Client: An aspartate in a loop of Lacticaseibacillus D-ribose pyranase marks the site my antibody Fv is designed against.

The target: MKKGVLLNSQISAVVADMGHWDTLGIGDLGMPVPKGTKKIDLSVKMGTPDLITVLRTTLTELEIQRVFLASEMKTENPKQLASIKKTVGDVPIVFIPQMELQDKVANTKAFVRTGEASHYSNVILESGVTF

The starting Fv: VH: EVQLVESGGGLVQPGGSLRLSCAASGFDFELFRIHWVRQAPGKGLEWVAYINPRFGTGSYADSVKGRFTISADTSKNTAYLQMNSLRAEDTAVYYCARFFVDDDDYSSQVFGYWGQGTLVTVSS VL: DIQMTQSPSSLSASVGDRVTITCRASQSIDDYLAWYQQKPGKAPKLLIYSASTRLSGVPSRFSGSRSGTDFTLTISSLQPEDFATYYCQQYYRSSPWTFGQGTKVEIK

Computed backbone of the complex, before any changes:
């Protein structure tokens, strides 16, 4: 049986394949995912699983160097922003317009769809190195 | 308030070993990397290493790779720098440090919090 | 690695003087530059980040500016407590974070 906190096979496979600068998206129910981008749909029902649960679990096995968030989150979902900031610690957060964040999804190794329903609840994680 | 306290500095011969400690308080230790920055006598500042306490992963400057190992004990809120194969050029005051995080600027990677420093002297 | 070249290495000045210290990056680093003050026997103290943003509590006589890869720390009217060594630091993207060699500001 797989040891560790992250048990999901699809996320685990993506994380194992990621190198420096590669990106992984994790987001809400409504985030558009372009054709050709791998979508890992974990949604069960509205709110389940929430963004923070999936993000925190993924970060147990993925070393990140930057996080991209929508600028709109600052005014439209400050509670979620605070939760994300607490979860990523001192990793730099880069704010870009939601439209640009959606464009970046096309370049991710995968996009993980959660049951998160709150507005602008999308993160793009950029991999760092462990050496 | 954020506090960082170094200990373990001293006099050591070339080729010897020394372990530094950085005791942290006033913040959630798992959420912030702990850095070591050194300053040779009369010289400038050099970033040495960091530890990510959440993952136990470290990063090192080229000048110390293979000789220094950084670690953390989250139960003690303490980071450690194990220094092996010490050389004269490793003589410095060693500071532990943490990034300042601006409420309005999330992109800064700047050392806002510093310990008092501990002196390591590598001499025959 | 990004090299930070700081000048002058030292200067002598009197209380009330305008002091200018420069730091040049070996490549573009956008505004990802910080300035530190260090007094003898003490740890460095962060003054300015993002090239021009003063940390809360830093006196307004300290200012930072950028022109391309050239960065300047200015002390508009030097005070007795400003005699120290000043360092720049780049933080473009990730490690390693590199510092300038330092500028010692001494009393004339």
């Amino acid at each position: 049986m797989k040891k560790g906190v992250l048990l999901n096979s699809q996320i685990s496979a993506v994380v194992a394949d990621m190198g420096h600068w590669d990106t992984l998206g994790i987001g809400d129910l409504g985030m558009p995912v372009p054709k050709g981008t791998k979508k890992i749909d974990l949604s069960v029902k509205m709110g389940t699983p929430d963004l923070i649960t999936v993000l925190r679990t993924t970060l147990t096995e993925l070393e990140i160097q930057r996080v991209f968030l929508a600028s709109e989150m600052k005014t439209e979902n400050p509670k979620q922003l605070a939760s994300i900031k607490k979860t990523v610690g001192d990793v730099p957060i880069v704010f870009i317009p939601q439209m640009e964040l959606q464009d970046k999804v096309a370049n991710t190794k995968a996009f993980v769809r959660t049951g998160e329903a709150s507005h602008y609840s999308n993160v793009i994680l950029e991999s760092g190195v462990t050496f | 308030e954020v506090q960082l306290v170094e200990s373990g500095g001293g006099l050591v011969q070339p080729g010897g070993s020394l372990r530094l400690s950085c005791a942290a308080s006033g913040f959630d230790f798992e959420l912030f990397r702990i850095h070591w920055v050194r300053q040779a006598p009369g010289k400038g500042l050099e970033w040495v290493a960091y530890i990510n306490p959440r993952f136990g992963t470290g990063s090192y400057a080229d000048s110390v790779k293979g000789r220094f190992t950084i670690s953390a004990d989250t139960s003690k809120n303490t980071a450690y720098l194990q220094m092996n194969s010490l050389r004269a050029e490793d003589t410095a005051v060693y500071y532990c440090a943490r990034f300042f995080v601006d409420d309005d600027d999330y992109s800064s990677q700047v050392f806002g919090y510093w310990g008092q420093g501990t002196l390591v002297t590598v001499s025959s | 690695d990004i090299q930070m070249t700081q000048s002058p290495s030292s200067l002598s000045a009197s209380v009330g003087d305008r002091v200018t210290i420069t730091c040049r990056a070996s490549q573009s680093i956008d505004d990802y530059l910080a300035w530190y003050q260090q007094k003898p026997g003490k740890a460095p103290k962060l003054l300015i980040y993002s090239a021009s943003t003063r940390l809360s509590g830093v006196p307004s006589r300290f200012s930072g500016s950028r022109s391309g890869t050239d960065f300047t720390l200015t002390i508009s009217s030097l005070q007795p407590e400003d005699f120290a060594t000043y360092y720049c630091q780049q933080y473009y993207r990730s490690s390693p974070w590199t510092f300038g060699q330092g500028t010692k500001v001494e009393i004339k």

Consultant: Every structure and binding effect here is a computed best guess, not a measurement. Binder residues are tagged HC or LC for heavy or light chain, the rest are the target's, and numbering is sequential along each chain. Your aspartate, Asp90, starts out salt-bridged to HC Arg33.

Client: What happens to binding with HC Gln109Gly + LC Tyr92Lys?

Consultant: It probably improves, so this becomes the parent, the design we build on. HC Gly109 largely releases Pro92. Unlike the tyrosine, LC Lys92 engages the target, packing against Trp21 and making a backbone hydrogen bond to Arg66 despite their like charges. The pose shifts too, bringing HC Phe99 and HC Ser107 onto Asp90, so neither mutation earns sole credit.

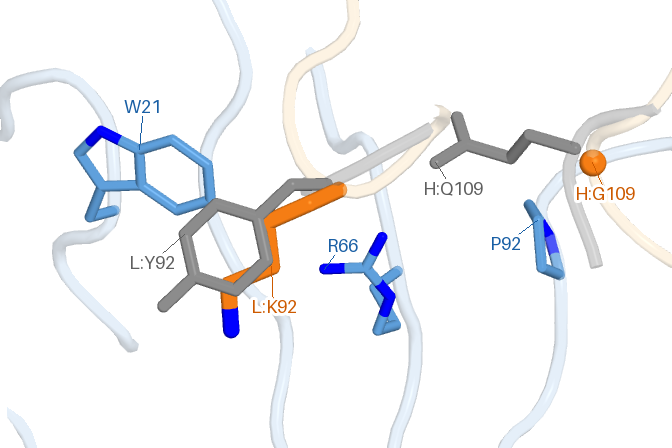
LC Tyr92Lys + HC Gln109Gly near Trp21, Arg66 and Pro92, with the old binder overlaid on the new pose, old side chains gray, new ones orange and target residues blue. Here and below, any dashes link polar atoms that lie close in one sampled model; the discussion ignores those that don't recur across predictions.

Client: How would you describe the impact of HC Ser107Arg + LC Tyr91Arg?

Consultant: Strongly negative, most likely. HC Ser107 bonds to Asp90's backbone and LC Tyr91's backbone bonds to Arg66, but the mutant has no reliable placement. Added positive charge near Arg66 may contribute.

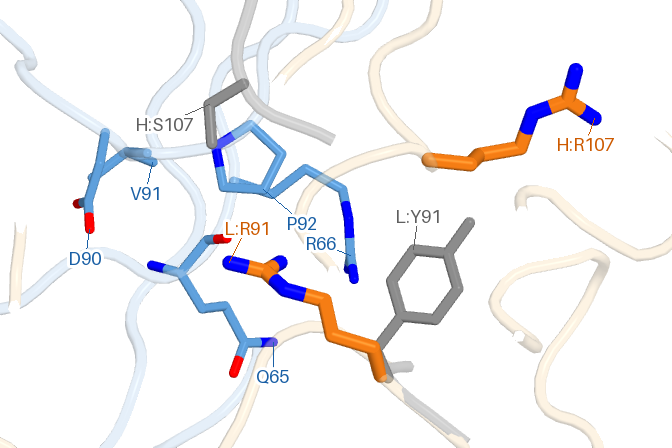
HC Ser107Arg + LC Tyr91Arg on the parent's pose, near Arg66 and Asp90.

Client: Would HC Thr57Arg + HC Ser107Pro + LC Ser94Gly be a gain or a loss?

Consultant: A large predicted loss. The parent's serines hydrogen-bond to Asp90 and Gln65 respectively, while HC Thr57 grazes Glu63. Without a credible mutant complex, the cause stays open.

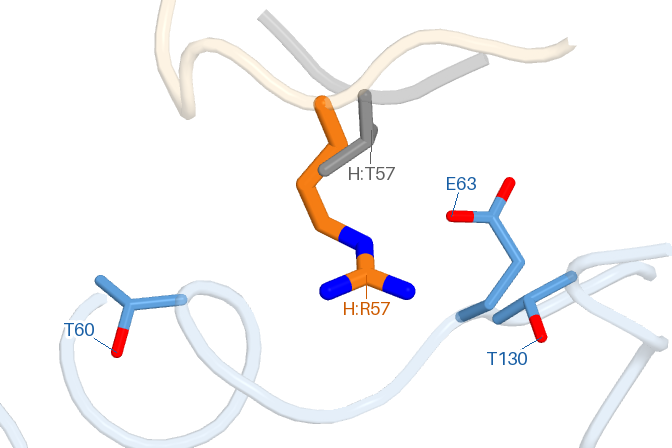
HC Thr57Arg beside Thr60, Glu63 and Thr130.

Client: Summarise the consequence of HC Tyr106Phe + LC Lys92Leu.

Consultant: Sharply reduced binding is expected. HC Tyr106 lies against Leu81, Lys85, Ile93 and Phe95, and LC Lys92 against Trp21. The mutant's docking is uncertain, so either the missing hydroxyl or the missing lysine could matter.

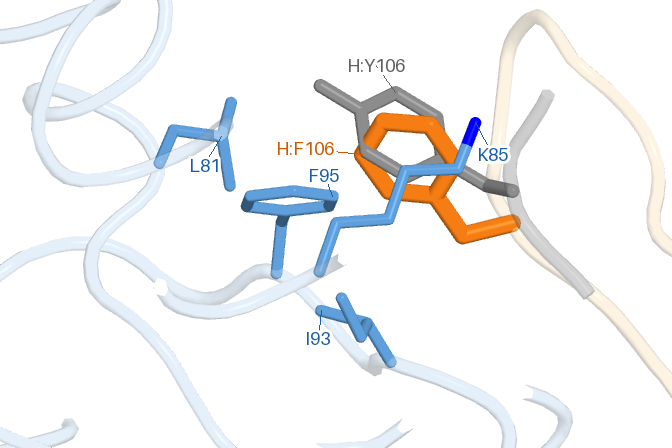
HC Tyr106Phe among Leu81, Lys85, Ile93 and Phe95.

Client: What happens with HC Gly58Asn + HC Asp105Glu?

Consultant: Binding probably deteriorates badly. The originals only brush Thr130 and Lys85, and no dependable pose emerges, so contacts don't explain it.

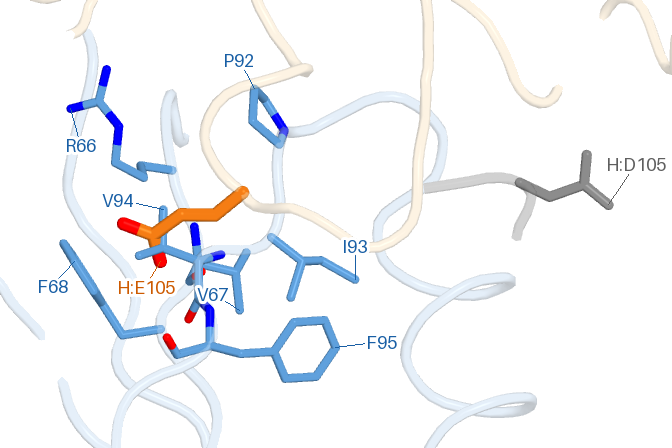
HC Asp105Glu on the parent's pose, with Arg66, Pro92, Ile93 and Phe95.

Client: What is the impact of HC Asp105Ala + HC Tyr106Val?

Consultant: Very negative, most likely. The mutant finds no convincing fit. Valine may be too short to replace the ring spanning Lys85, Ile93 and Phe95, though the aspartate changes too.

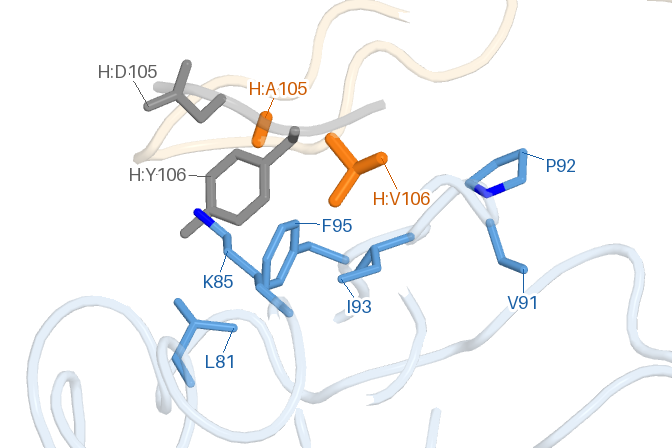
HC Asp105Ala + HC Tyr106Val near Leu81, Lys85, Ile93 and Phe95.

Client: Is HC Ser107Thr + LC Ser95Ala a gain or a loss?

Consultant: A heavy loss, as modelled. Threonine adds a methyl beside Asp90, and alanine removes a hydroxyl from a residue skimming Val129 and Phe131. Why such modest changes leave the pose unresolved is unclear.

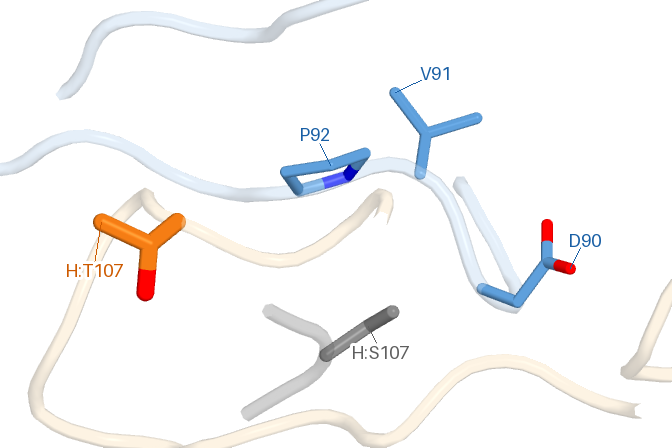
HC Ser107Thr on the parent's pose, beside Asp90, Val91 and Pro92.

Client: Sum up HC Gly58Leu + LC Ser94Asp.

Consultant: Much weaker predicted binding. No trustworthy complex forms. As in earlier losses, the glycine near Thr130 and the serine bonding Gln65 are replaced, so either may be sensitive.

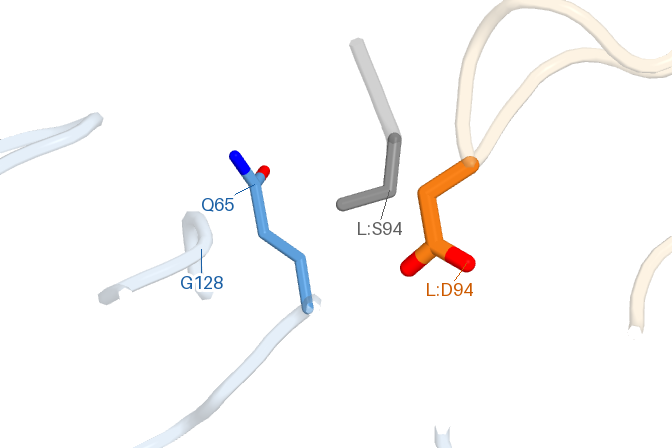
LC Ser94Asp with Gln65 and Gly128.

Client: What happens when the binder carries HC Thr57Arg + LC Tyr91Asp + LC Arg93Ser?

Consultant: Binding probably improves greatly, making this the parent. Where threonine hardly reached, HC Arg57 salt-bridges Glu63 and bonds to the backbone of Leu59 and Thr60, at a helix end whose carbonyls should suit a cation. LC Asp91 keeps the backbone bond to Arg66, and LC Ser93 keeps Trp21 but leaves His20. Both may ease repulsion near Arg66. HC Arg57 also appeared in a losing mutant, so context matters.

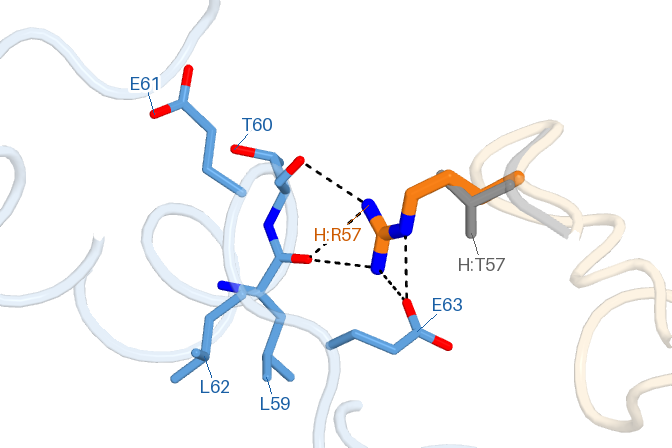
HC Thr57Arg with Leu59, Thr60 and Glu63.

Client: How would you describe HC Ser107Pro + HC Ser108Val?

Consultant: Positive, most likely, and both carry forward. HC Pro107 gives up serine's hydrogen bond but still rests on Asp90, HC 108 stays marginal to Pro92, and HC Asp105 gains a backbone bond to Lys85. Proline may steady the loop in this parent, although it featured in an earlier loss.

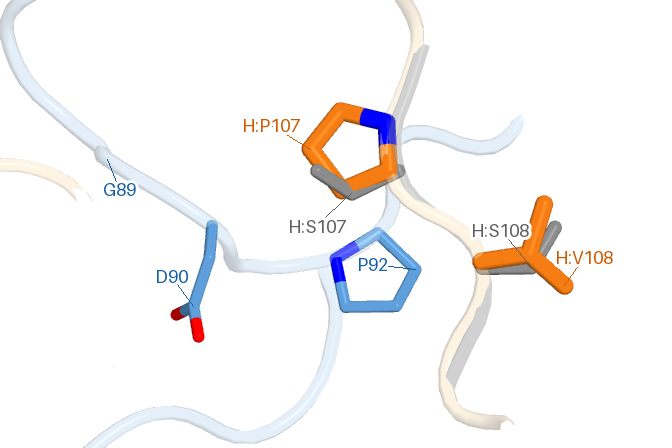
HC Ser107Pro + HC Ser108Val near Gly89, Asp90 and Pro92.

Client: Gain or loss for HC Pro107Thr + LC Ser95Arg?

Consultant: A predicted loss. HC Thr107 still meets Asp90, and LC Arg95 newly bonds to Phe131's backbone. However, HC Lys65 loses its own bond there, HC Tyr50 its packing with Glu63, and HC Tyr106 its packing with Ile93.

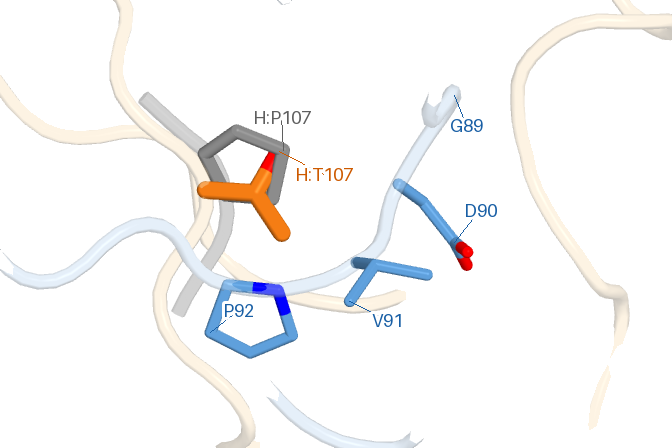
HC Pro107Thr beside Gly89, Asp90, Val91 and Pro92.

Client: Summarise HC Phe32Leu + HC Phe55Tyr + HC Val108Pro.

Consultant: Greatly reduced binding, by prediction. HC Leu32 keeps Asp90 and adds Gly89, HC Tyr55 still covers Leu59 and Thr60, and HC Pro108 remains peripheral. Yet hydrogen bonds vanish from HC Leu31 to Asp90, HC Asp105 to Lys85 and LC Tyr32 to Arg66, perhaps through altered loop shapes.

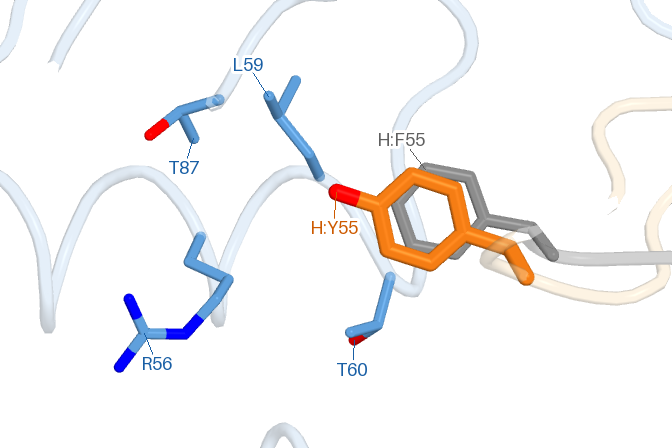
HC Phe55Tyr with Arg56, Leu59, Thr60 and Thr87.

Client: What happens with HC Leu31Lys + HC Phe55Tyr?

Consultant: Binding probably stays level, so the parent stands. HC Lys31 keeps the backbone bond to Asp90 and adds Gly89, and HC Tyr55 packs as phenylalanine does, while LC Tyr32's bond to Arg66 goes. This suggests HC Tyr55 alone doesn't explain the previous loss.

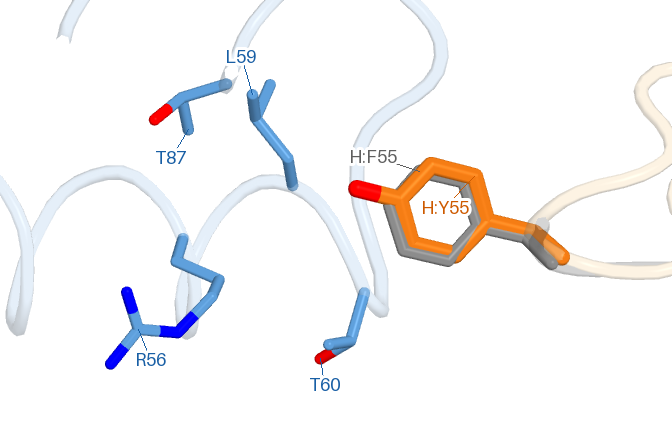
HC Phe55Tyr near Arg56, Leu59, Thr60 and Thr87.

Client: And the impact of HC Leu31Gln + HC Pro107Lys + LC Ser95Lys?

Consultant: Strongly negative, as modelled. The new side chains add bonds to the backbone of Lys86, Gly89 and Phe131 respectively. But HC Arg57 loses its bond to Leu59, and the packing of HC Tyr50 and HC Tyr106 against Glu63 and Ile93 disappears, apparently outweighing those additions.

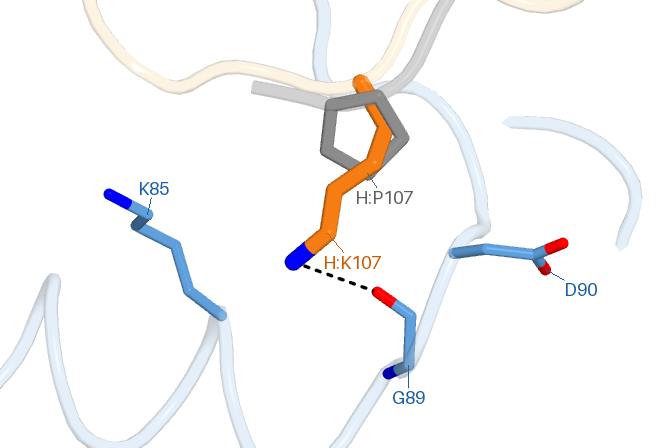
HC Pro107Lys beside Lys85, Gly89 and Asp90.

Client: Would HC Arg54Met + LC Asp91Lys be a gain or a loss?

Consultant: An expected loss. Methionine touches Thr87 but cannot donate arginine's hydrogen bonds to the Lys86 and Thr87 backbone. LC 91 and LC Lys92 both lose their backbone bonds to Arg66, plausibly through charge repulsion. Neither mutation can be blamed alone.

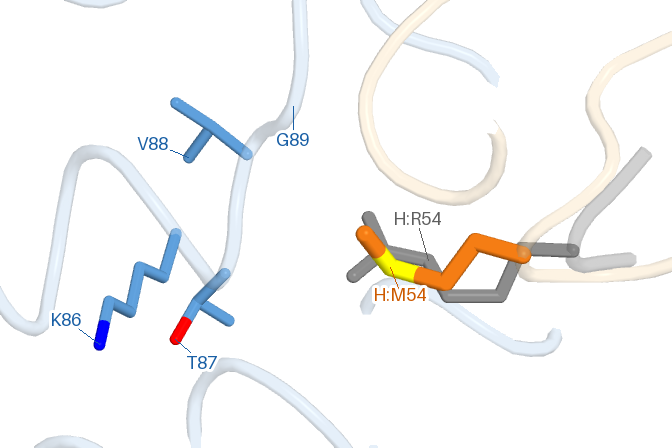
HC Arg54Met with Lys86, Thr87, Val88 and Gly89.

Client: Summarise LC Tyr32Val + LC Ser93Pro.

Consultant: Reduced binding is predicted. LC Pro93 extends from Trp21 onto Gln65 and Arg66, but valine forfeits tyrosine's packing and hydrogen bond with Arg66, and HC Lys65 leaves Phe131. The level mutant also lacked that Arg66 bond, so the ring may matter more.

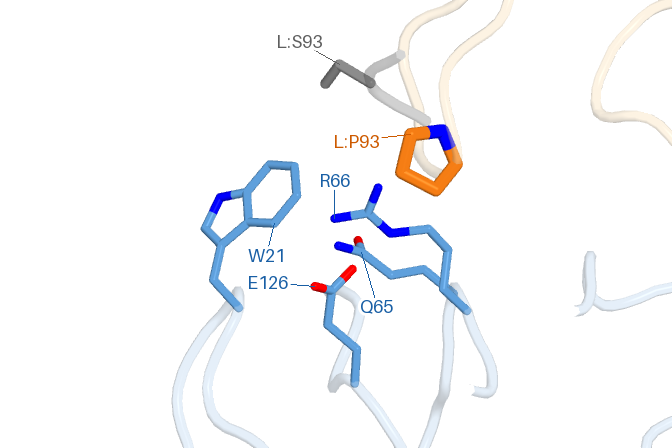
LC Ser93Pro near Trp21, Gln65 and Arg66, with the old binder overlaid on the new pose.

Client: What happens with HC Phe99Leu + HC Asp104Tyr?

Consultant: Binding probably deteriorates. Leucine scarcely reaches Asp90, where phenylalanine packs, and HC 104 only grazes Lys85 either way. The lost packing is a plausible cause.

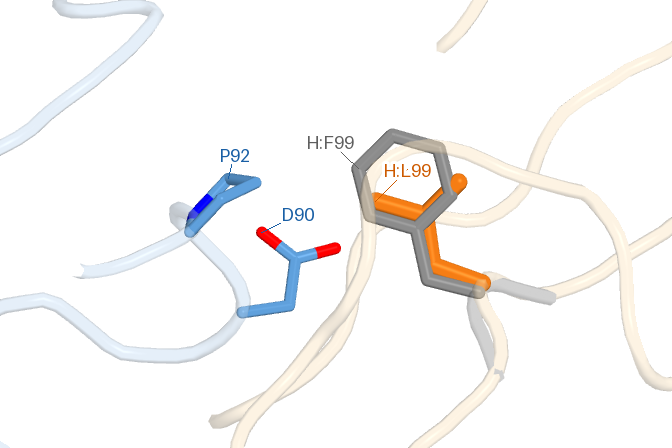
HC Phe99Leu beside Asp90 and Pro92.

Client: Which design comes out best?

Consultant: The one combining HC Thr57Arg + Ser107Pro + Ser108Val + Gln109Gly with LC Tyr91Asp + Tyr92Lys + Arg93Ser. It is predicted to bind far better than the start, with a confidently modelled interface.

Its sequence: VH: EVQLVESGGGLVQPGGSLRLSCAASGFDFELFRIHWVRQAPGKGLEWVAYINPRFGRGSYADSVKGRFTISADTSKNTAYLQMNSLRAEDTAVYYCARFFVDDDDYPVGVFGYWGQGTLVTVSS VL: DIQMTQSPSSLSASVGDRVTITCRASQSIDDYLAWYQQKPGKAPKLLIYSASTRLSGVPSRFSGSRSGTDFTLTISSLQPEDFATYYCQQDKSSSPWTFGQGTKVEIK

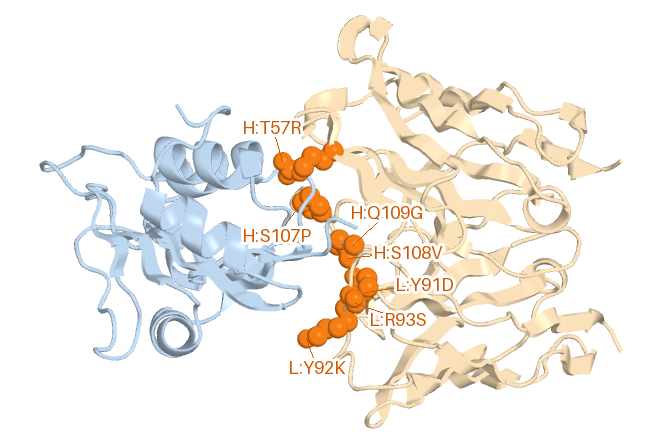
The final complex, target pale blue and binder pale orange, with side chains changed from the start as orange spheres.

Client: So what does this target want?

Consultant: The predictions favor enclosing Asp90 with a cation at HC 33, aromatics at HC 32 and HC 99, and proline at HC 107. They favor arginines at HC 54 and HC 57 for backbone carbonyls, the latter also pairing with Glu63. Rings suit HC 55 over Leu59, HC 106 over Ile93 and Phe95, and LC 32 against Arg66. Around Trp21, Gln65 and Arg66, they prefer LC Asp91, LC Lys92 and serines at LC 93 and LC 94.

They disfavor cations at LC 91 or LC 95, bulk at HC 58, and new hydrogen bonds bought at the expense of existing packing. Since every mutant combines mutations, each single-position preference remains an inference.